The surface that the binder covers is a patch of β-strands and adjoining loops on a DUF5050 domain-containing protein from Lachnospiraceae. It presents aliphatic and aromatic side chains alongside polar groups. The binder is a nanobody, numbered sequentially like the target rather than by an antibody scheme. Every structure and binding outcome here comes from computation, not experiment.

Target sequence: MDALILTSKISFDGENIFYKNRQSVLTRYNVSRGETTLYENIIARDFCMDEQSIYYVSRTDGGGVYSCDKDGNNKKLIGNVPAMSVTCDADNIYVLAGESGKEIVFSKSGW

Starting nanobody: QVQLQESGGGLVQAGGSLRLSCAASGTTDSYILAGWYRQAPGKEREFVAAISSSGRTYYADSVKGRFTISRDNAKNTVYLQMNSLKPEDTAVYYCAVLGWIDDDGDAKSYWGQGTQVTVSS

The two are predicted to dock like this:
Amino acid sequence: MDALILTSKISFDGENIFYKNRQSVLTRYNVSRGETTLYENIIARDFCMDEQSIYYVSRTDGGGVYSCDKDGNNKKLIGNVPAMSVTCDADNIYVLAGESGKEIVFSKSGW
Amino acid sequence: QVQLQESGGGLVQAGGSLRLSCAASGTTDSYILAGWYRQAPGKEREFVAAISSSGRTYYADSVKGRFTISRDNAKNTVYLQMNSLKPEDTAVYYCAVLGWIDDDGDAKSYWGQGTQVTVSS
Repeated sequence: MDALILTSKISFDGENIFYKNRQSVLTRYNVSRGETTLYENIIARDFCMDEQSIYYVSRTDGGGVYSCDKDGNNKKLIGNVPAMSVTCDADNIYVLAGESGKEIVFSKSGW
Repeated sequence: QVQLQESGGGLVQAGGSLRLSCAASGTTDSYILAGWYRQAPGKEREFVAAISSSGRTYYADSVKGRFTISRDNAKNTVYLQMNSLKPEDTAVYYCAVLGWIDDDGDAKSYWGQGTQVTVSS
């Protein structure tokens, strides 16, 4: 039972399942090919995605909220903020800061 | 180990309907997603629909509004209701349990043997 609920969040686009493995490494599973890809440099507390990008709260690099493309390239710092979680919609990235739970909003067009 | 049994395929006229069923045995209570893929002759397998353990549904754009995925947890069965069928829907339809995490923490998928759906014009 525990194995299927190891991650608090998944993303699925019909081809790939994205999740955090047991070491918090972002992982992509291609359903049709049965192939697993580790994003070895993305160790995340939380993540979300849209059609173009991955957004994540890093456990490394001193923390912070980052973006990259779906292959894990072109990493960019969105905000140097201690965050617990990240979600997004079409226009914005929503981050819950620290244990306070304060929501910080980053525009996708302004970072 | 997960075992999947599909049923409900067949021949149908364009505009008609079919309901596919996928009965699962084994560790399906632990799956992340269950769903359907299809493969037409000479084409790659493509996603059709999926449903998560929490009940969230996903559809390929080509089937939205025509196909409905559902499940019956008591029977460990996933259904695909296919309405307004078109000749382009002709394919072998595969049931899948997606994203099962094994002992090593790796995702896996399990596949049925497939059921033929043929839509005549």

At the outset, binder L33, F47, Y58 and L98 gather around target F12, which lies in a loop. The binder's CDR3 crosses target strand residues Y19 and Y29, while its framework residues Y37 and W111 meet target V31. Each trial alters the working design, the best so far, beginning with this sequence.

## Trial 1: G105D/D106Y

In CDR3, binder G105 grazes target Y19, N21 and R22, and binder D106 just reaches Y19. Introduced into the binder, G105D/D106Y gives an improved predicted affinity and is carried forward.

The pose shifts. Binder D105 lies against target R22 and hydrogen-bonds to its backbone, while binder Y106 hydrogen-bonds to target N21 and rests on T27 and T36. Engaging this loosely held region probably helps, though neither substitution can be credited alone.

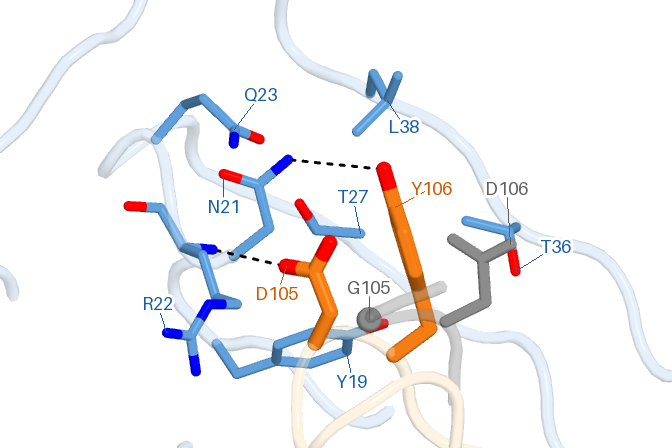
G105D/D106Y near target Y19, N21, R22, T27 and T36, with old side chains gray, new ones orange and target residues blue. Each close-up shows one of several predicted models, with close polar atoms joined by dashes; some don't hold up in repeat predictions, and the text doesn't count them.

## Trial 2: L33I/A107L

Binder L33 in CDR1 touches target F12. Binder A107 in CDR3 sits against target Y19 and Y29, its backbone hydrogen-bonded to Y19. The L33I/A107L variant's predicted engagement with the target remains about steady, and the working design stands.

Binder I33 keeps target F12, and binder L107 adds target I17. The hydrogen bonds to target Y19 and R22 disappear, so added nonpolar contact may offset lost polar contact.

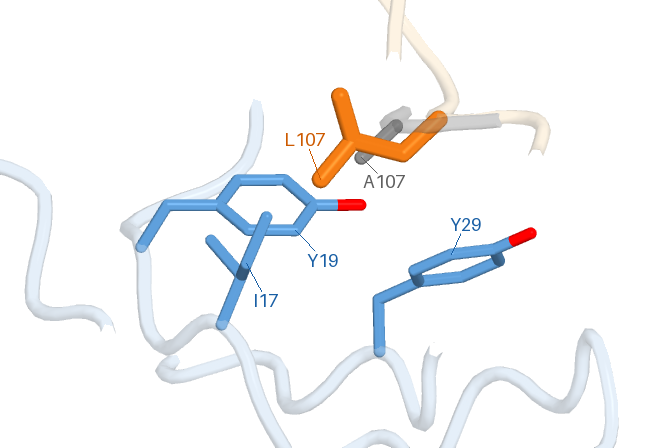
A107L beside target I17, Y19 and Y29.

## Trial 3: D105S/A107Y

Binder D105 holds target R22, and binder A107 meets target Y19 and Y29. When D105S/A107Y is put into the binder, predicted affinity falls sharply, and the pair is dropped.

Serine scarcely reaches target R22. Tyrosine keeps both aromatic partners but lacks alanine's backbone hydrogen bond, and binder W100 leaves target I10 and Y19. The bulky ring may disturb how CDR3 sits.

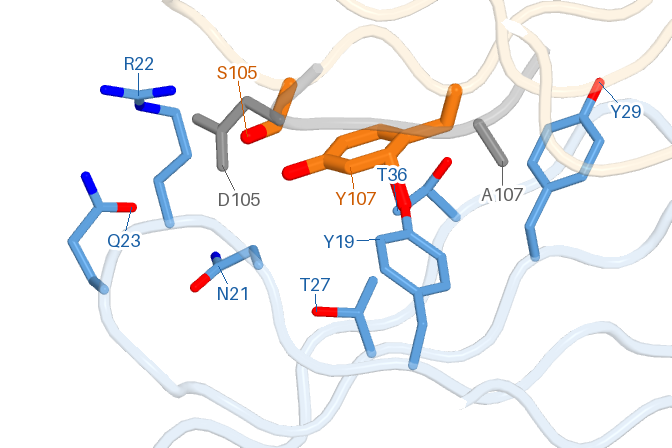
D105S/A107Y with target Y19, N21, R22 and Y29.

## Trial 4: I32Y/Y58R

Binder I32 in CDR1 contacts target I10 and I17, and binder Y58 in CDR2 contacts target F12. Introducing I32Y/Y58R severely compromises modelled affinity, so the working design stays.

Binder Y32 retains only target I10. Binder R58 touches target F12 and D13 and hydrogen-bonds to the F12 backbone. That bond apparently cannot make up for losing the isoleucine's fit, the aromatic pairing, or both.

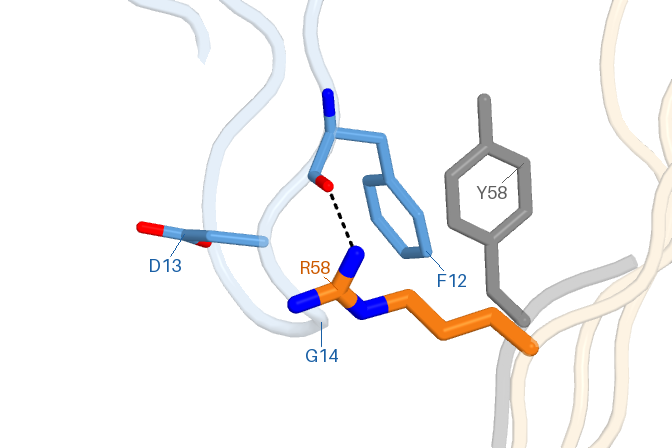
Y58R beside target F12, D13 and G14.

## Trial 5: L33V/Y106V

Binder L33 rests on target F12, while binder Y106 engages target N21, T27 and T36. The L33V/Y106V variant's computed engagement fades greatly, and it is set aside.

Binder V33 trades target F12 for I10 and I17, and binder V106 keeps only target T36. Valine is plausibly too short to cover the same surface at one or both sites.

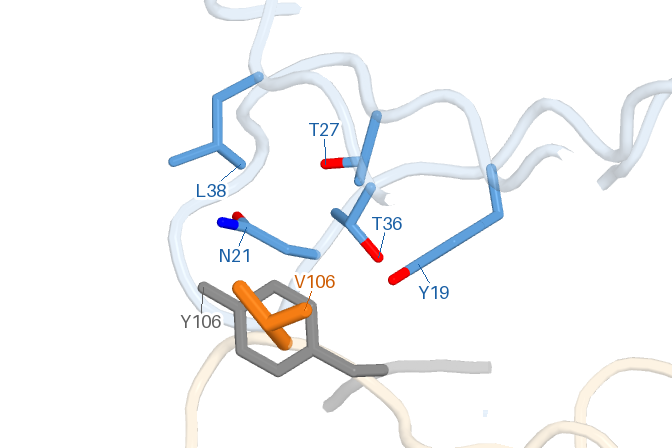
Y106V with target N21, T27 and T36.

## Trial 6: L98T/D103R/A107L

Within CDR3, binder L98 touches target I17 and V31, the backbone of binder D103 hydrogen-bonds to target R22, and binder A107 meets target Y19 and Y29. With L98T/D103R/A107L in the binder, predicted affinity rises, and this becomes the working design.

Binder T98 contacts target I17 and Y29, and binder L107 spans target I17, Y19 and Y29. Binder R103 brings a positive charge near target R22, normally a cost. Since A107L brings no net gain alongside L33I, leucine may benefit from a smaller neighbor at position 98, but the contributions cannot be separated.

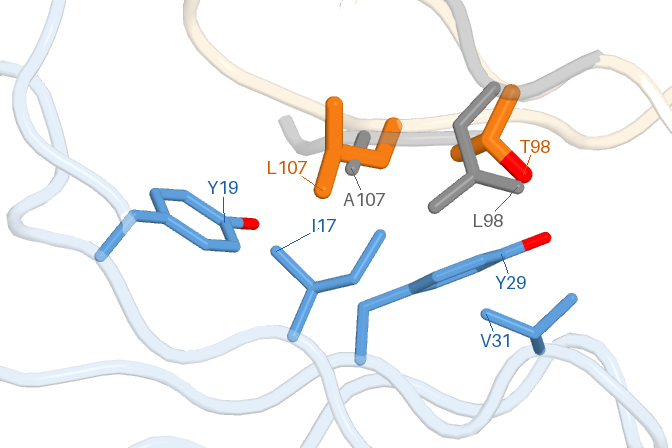
L98T/A107L among target I17, Y19, Y29 and V31.

## Trial 7: D105E/K108H

Binder D105 bonds to the backbone of target R22, whereas binder K108 in CDR3 only brushes target Y29. Introduced together, D105E/K108H gives a predicted affinity that is roughly conserved, and the pair is not adopted.

Histidine stays peripheral, and glutamate largely lets go of target R22. The hydrogen bond therefore seems dispensable here, perhaps because the negative charge remains.

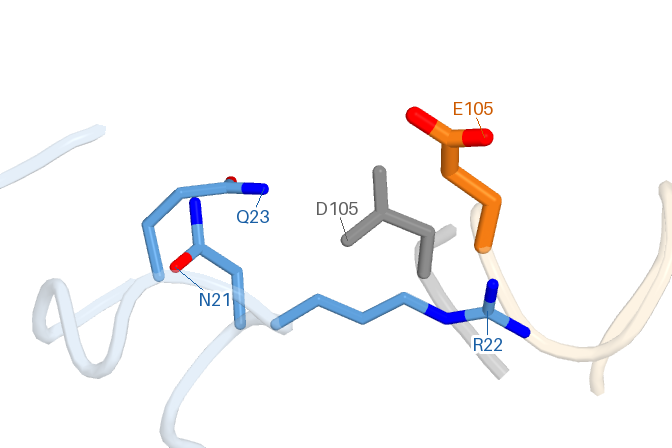
D105E near target N21, R22 and Q23.

## Trial 8: I32P/D105P

Binder I32 lies on target I10 and I17, and binder D105 on target R22. The I32P/D105P variant's modelled engagement fades, leaving the working design unchanged.

The prolines make only glancing contact with target I10 and R22. Their short reach, the missing charge or their constraint on the loop backbones could each contribute.

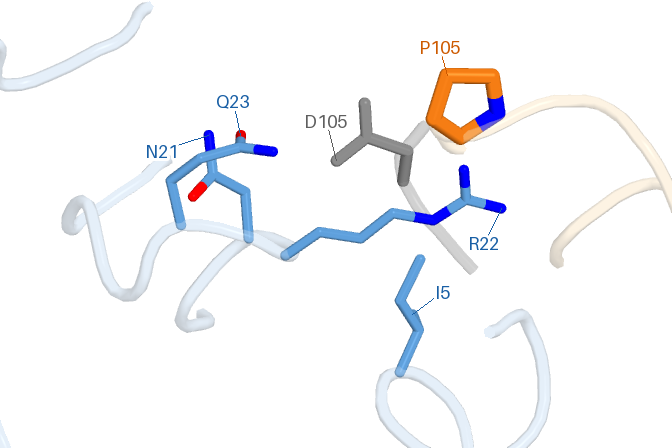
D105P with target I5, N21, R22 and Q23.

## Trial 9: L33P/D105L

Binder L33 now bridges target F12 and I17, and binder D105 still holds target R22. When L33P/D105L enters the binder, predicted affinity falls steeply, and the variant is discarded.

No reliable binding arrangement emerges, so there are no new contacts to interpret. Proline lacks a backbone NH and may distort the end of CDR1, while leucine cannot supply aspartate's polar interactions.

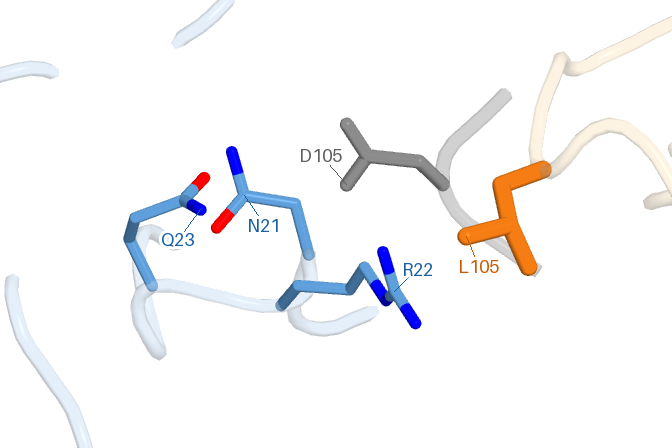
D105L near target N21, R22 and Q23, with the variant superimposed on the earlier design's pose.

## Trial 10: I32M/D105L/K108M

Binder I32 meets target I10 and I17, binder D105 meets target R22, and binder K108 skims target Y29. Introducing I32M/D105L/K108M compromises computed affinity, and none of the three is kept.

Both methionines preserve their predecessors' partners, but binder L105 finds no lasting contact. Removing the acidic group beside target R22 is the likeliest cause.

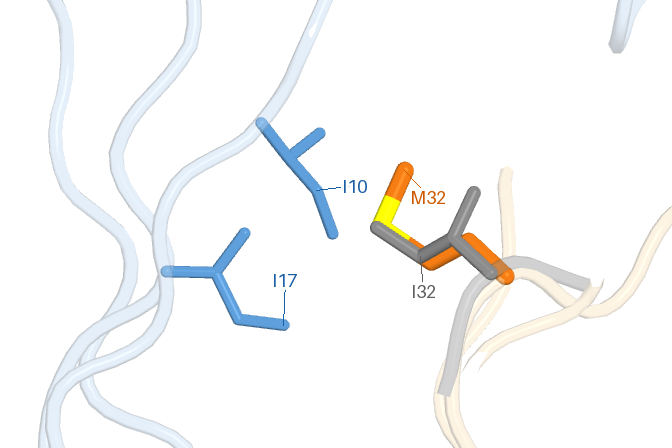
I32M beside target I10 and I17.

## Trial 11: D29G/W100V

Binder D29 in CDR1 has no stable partner, and binder W100 in CDR3 leans on target Y19. The D29G/W100V variant's engagement is predicted to intensify, and it becomes the working design.

Binder G29 remains off the interface, while binder V100 settles against target L4 and L6. Binder I32 and D105 also reach target L6, D105 forms a salt bridge with target R22, and binder framework residue R45 hydrogen-bonds to the backbone of target S32. Compact valine may let the target's N-terminal loop nestle closer, although an indirect effect of glycine is possible.

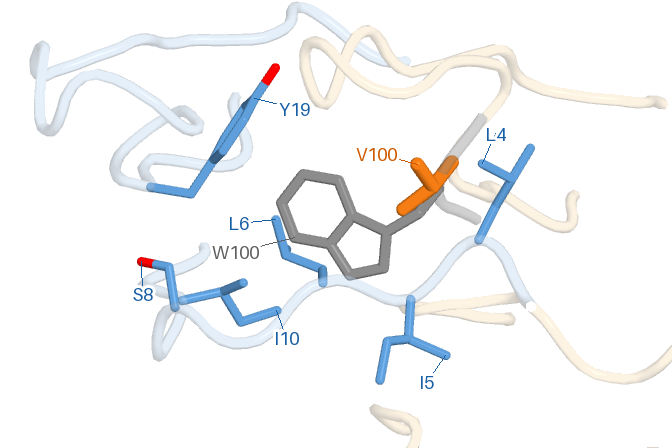
W100V with target L4, L6, I10 and Y19.

## Trial 12: Y58A/L107I/K108R

Binder Y58 touches target F12, binder L107 spans target I17, Y19 and Y29, and binder K108 grazes Y29. With Y58A/L107I/K108R in place, predicted affinity falls far, so the working design stays.

Alanine loses target F12, isoleucine loses target I17, arginine remains marginal, and the pose shifts. Thinner packing over the hydrophobic patch probably accounts for the decline.

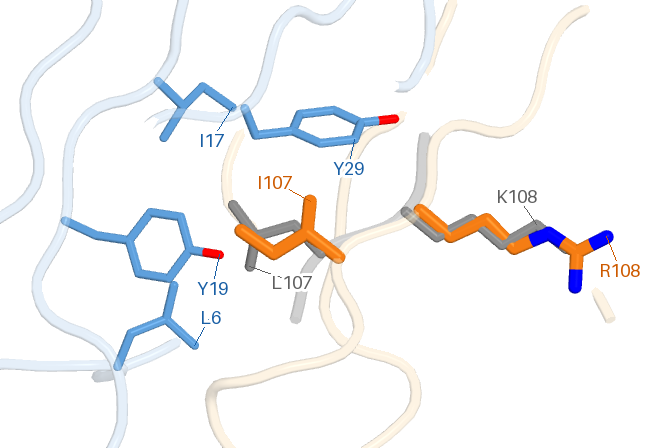
L107I/K108R near target L6, I17, Y19 and Y29.

## Trial 13: I32Y/S52P

Binder I32 now contacts target L6 and I17, and binder S52 in CDR2 lightly touches target I10. Introduced into the binder, I32Y/S52P gives a badly compromised modelled affinity and is dropped.

Tyrosine contacts target L6 and I10, and proline has no settled partner. Both variants containing I32Y lose that residue's contact with target I17, suggesting that the ring fits poorly, though each carries a second substitution.

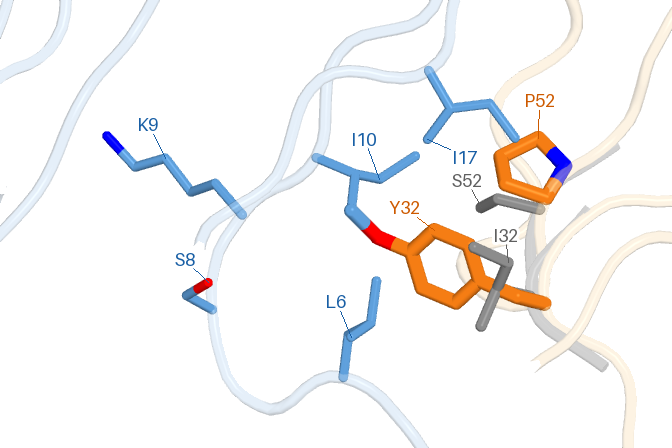
I32Y/S52P with target L6, I10 and I17.

## Trial 14: T98S/V100F

Binder T98 sits on target I17 and Y29, and binder V100 on target L4 and L6. The T98S/V100F variant's predicted engagement fades, and it is not retained.

Serine, lacking threonine's methyl group, hardly reaches those partners. Phenylalanine turns to target Y19, as tryptophan does at this position, and leaves both leucines. Either loss of aliphatic packing could matter.

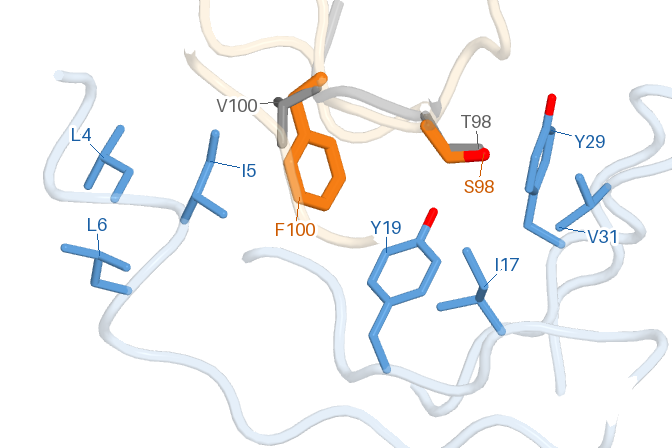
T98S/V100F among target L4, L6, I17, Y19 and Y29.

## Trial 15: D102E/Y106T

Binder D102 in CDR3 brushes target L4, and binder Y106 now rests on target T36 alone. When D102E/Y106T is put into the binder, computed affinity falls, and the working design stands.

Neither new side chain makes firm contact, and binder D105 loses target L6 and its salt bridge to R22. The ring at binder position 106 may help to position its neighbor.

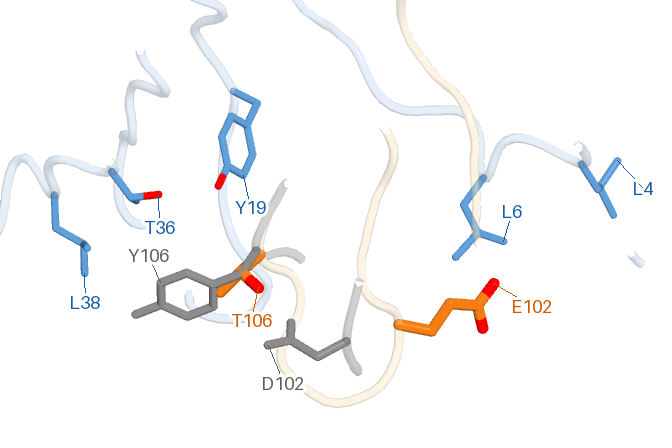
D102E/Y106T with target L4, L6, Y19 and T36.

## Trial 16: Y58E/V100P

Binder Y58 contacts target F12, and binder V100 contacts target L4 and L6. Introducing Y58E/V100P greatly compromises predicted affinity, and the pair is set aside.

Glutamate still touches target F12, placing a charged residue against a nonpolar ring. Proline only grazes target I5, binder I32 and D105 lose target L6, and the salt bridge opens. Both regions probably suffer.

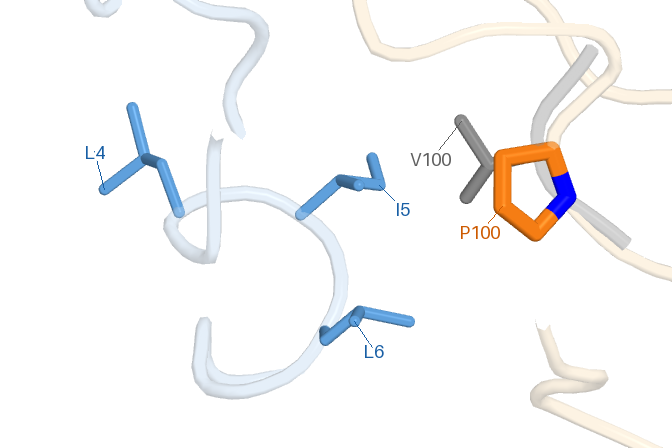
V100P beside target L4, I5 and L6.

## Trial 17: S30M/S109P

Binder S30 in CDR1 skims target L4. Binder S109 in CDR3 hydrogen-bonds to target Y29 through both backbone and side chain. The S30M/S109P variant's modelled engagement fades sharply, and it is discarded.

Methionine gains target L6, and the pose shifts. Proline stays against target Y29 but, with neither an NH nor a hydroxyl, forms none of serine's hydrogen bonds, a likely source of the loss.

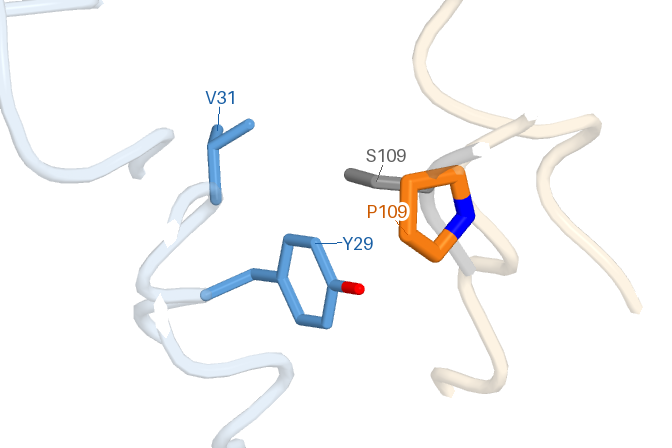
S109P near target Y29 and V31.

## Trial 18: V100W/D105Y

Binder V100 touches target L4 and L6, while binder D105 engages target L6, Y19, N21 and R22. With V100W/D105Y in the binder, predicted affinity falls, and the working design is kept.

Tryptophan returns to target Y19 and hydrogen-bonds to the backbone of target L6. Tyrosine lies on target R22 without a salt bridge. The new bond apparently does not repay the lost leucine packing and charge pairing.

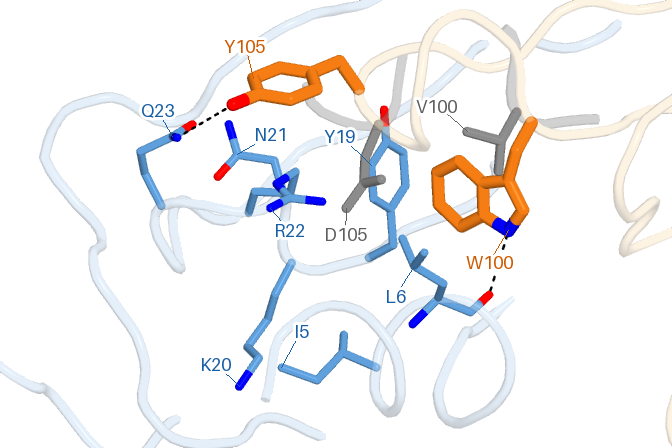
V100W/D105Y with target L6, Y19, N21 and R22.

## Trial 19: S52N/Y106F

Binder S52 just reaches target I10, and binder Y106 rests on target T36. Introduced into the binder, S52N/Y106F gives an essentially conserved predicted affinity and is not adopted.

Asparagine stays marginal, phenylalanine keeps target T36, and binder S30 gains a hydrogen bond to the backbone of target L4. At binder position 106, the ring seems to matter more than the hydroxyl.

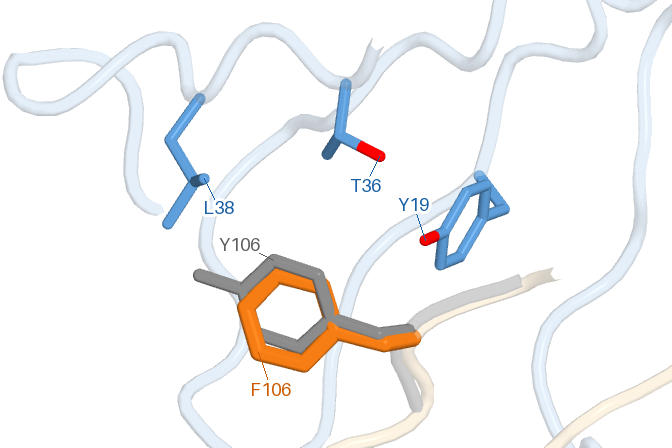
Y106F beside target Y19, T36 and L38.

## What the predictions favor

The best design overall comes from trial 11 and carries D29G/L98T/W100V/D103R/G105D/D106Y/A107L. It is predicted to bind far better than the starting nanobody, and its interface is modelled with confidence.

Final nanobody: QVQLQESGGGLVQAGGSLRLSCAASGTTGSYILAGWYRQAPGKEREFVAAISSSGRTYYADSVKGRFTISRDNAKNTVYLQMNSLKPEDTAVYYCAVTGVIDRDDYLKSYWGQGTQVTVSS

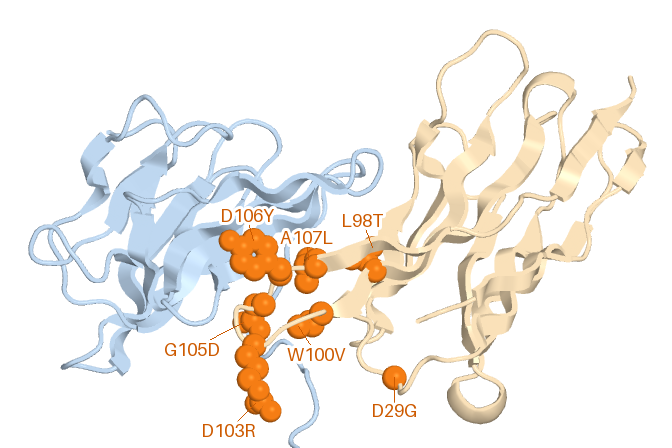
The final complex, with the target pale blue, the binder pale orange and side chains that differ from the start as orange spheres.

Every trial combines substitutions, so preferences at single positions are inferences. The predictions favor close hydrophobic coverage of target F12, I17, Y19, Y29 and V31. The binder supplies it with aliphatic side chains at 32, 33 and 107, threonine at 98 and an aromatic ring at 58, supported by its unvaried framework residues Y37, F47 and W111. A compact branched residue at binder position 100 extends the coverage to target L4 and L6.

Around this patch, the favored binder has an acidic residue at 105 facing target R22, an aromatic ring at 106 over target T36, and serine at 109 to hydrogen-bond with target Y29. Binder positions 52 and 108 are peripheral and accept some polar replacements.

The predictions argue against proline at the binder's loop contacts, aromatic bulk at 32 or 100, tyrosine at 107, small or charged residues at 58, uncharged residues at 105 and short side chains at 106. They favor preserving the nonpolar fit over trading it for an extra hydrogen bond.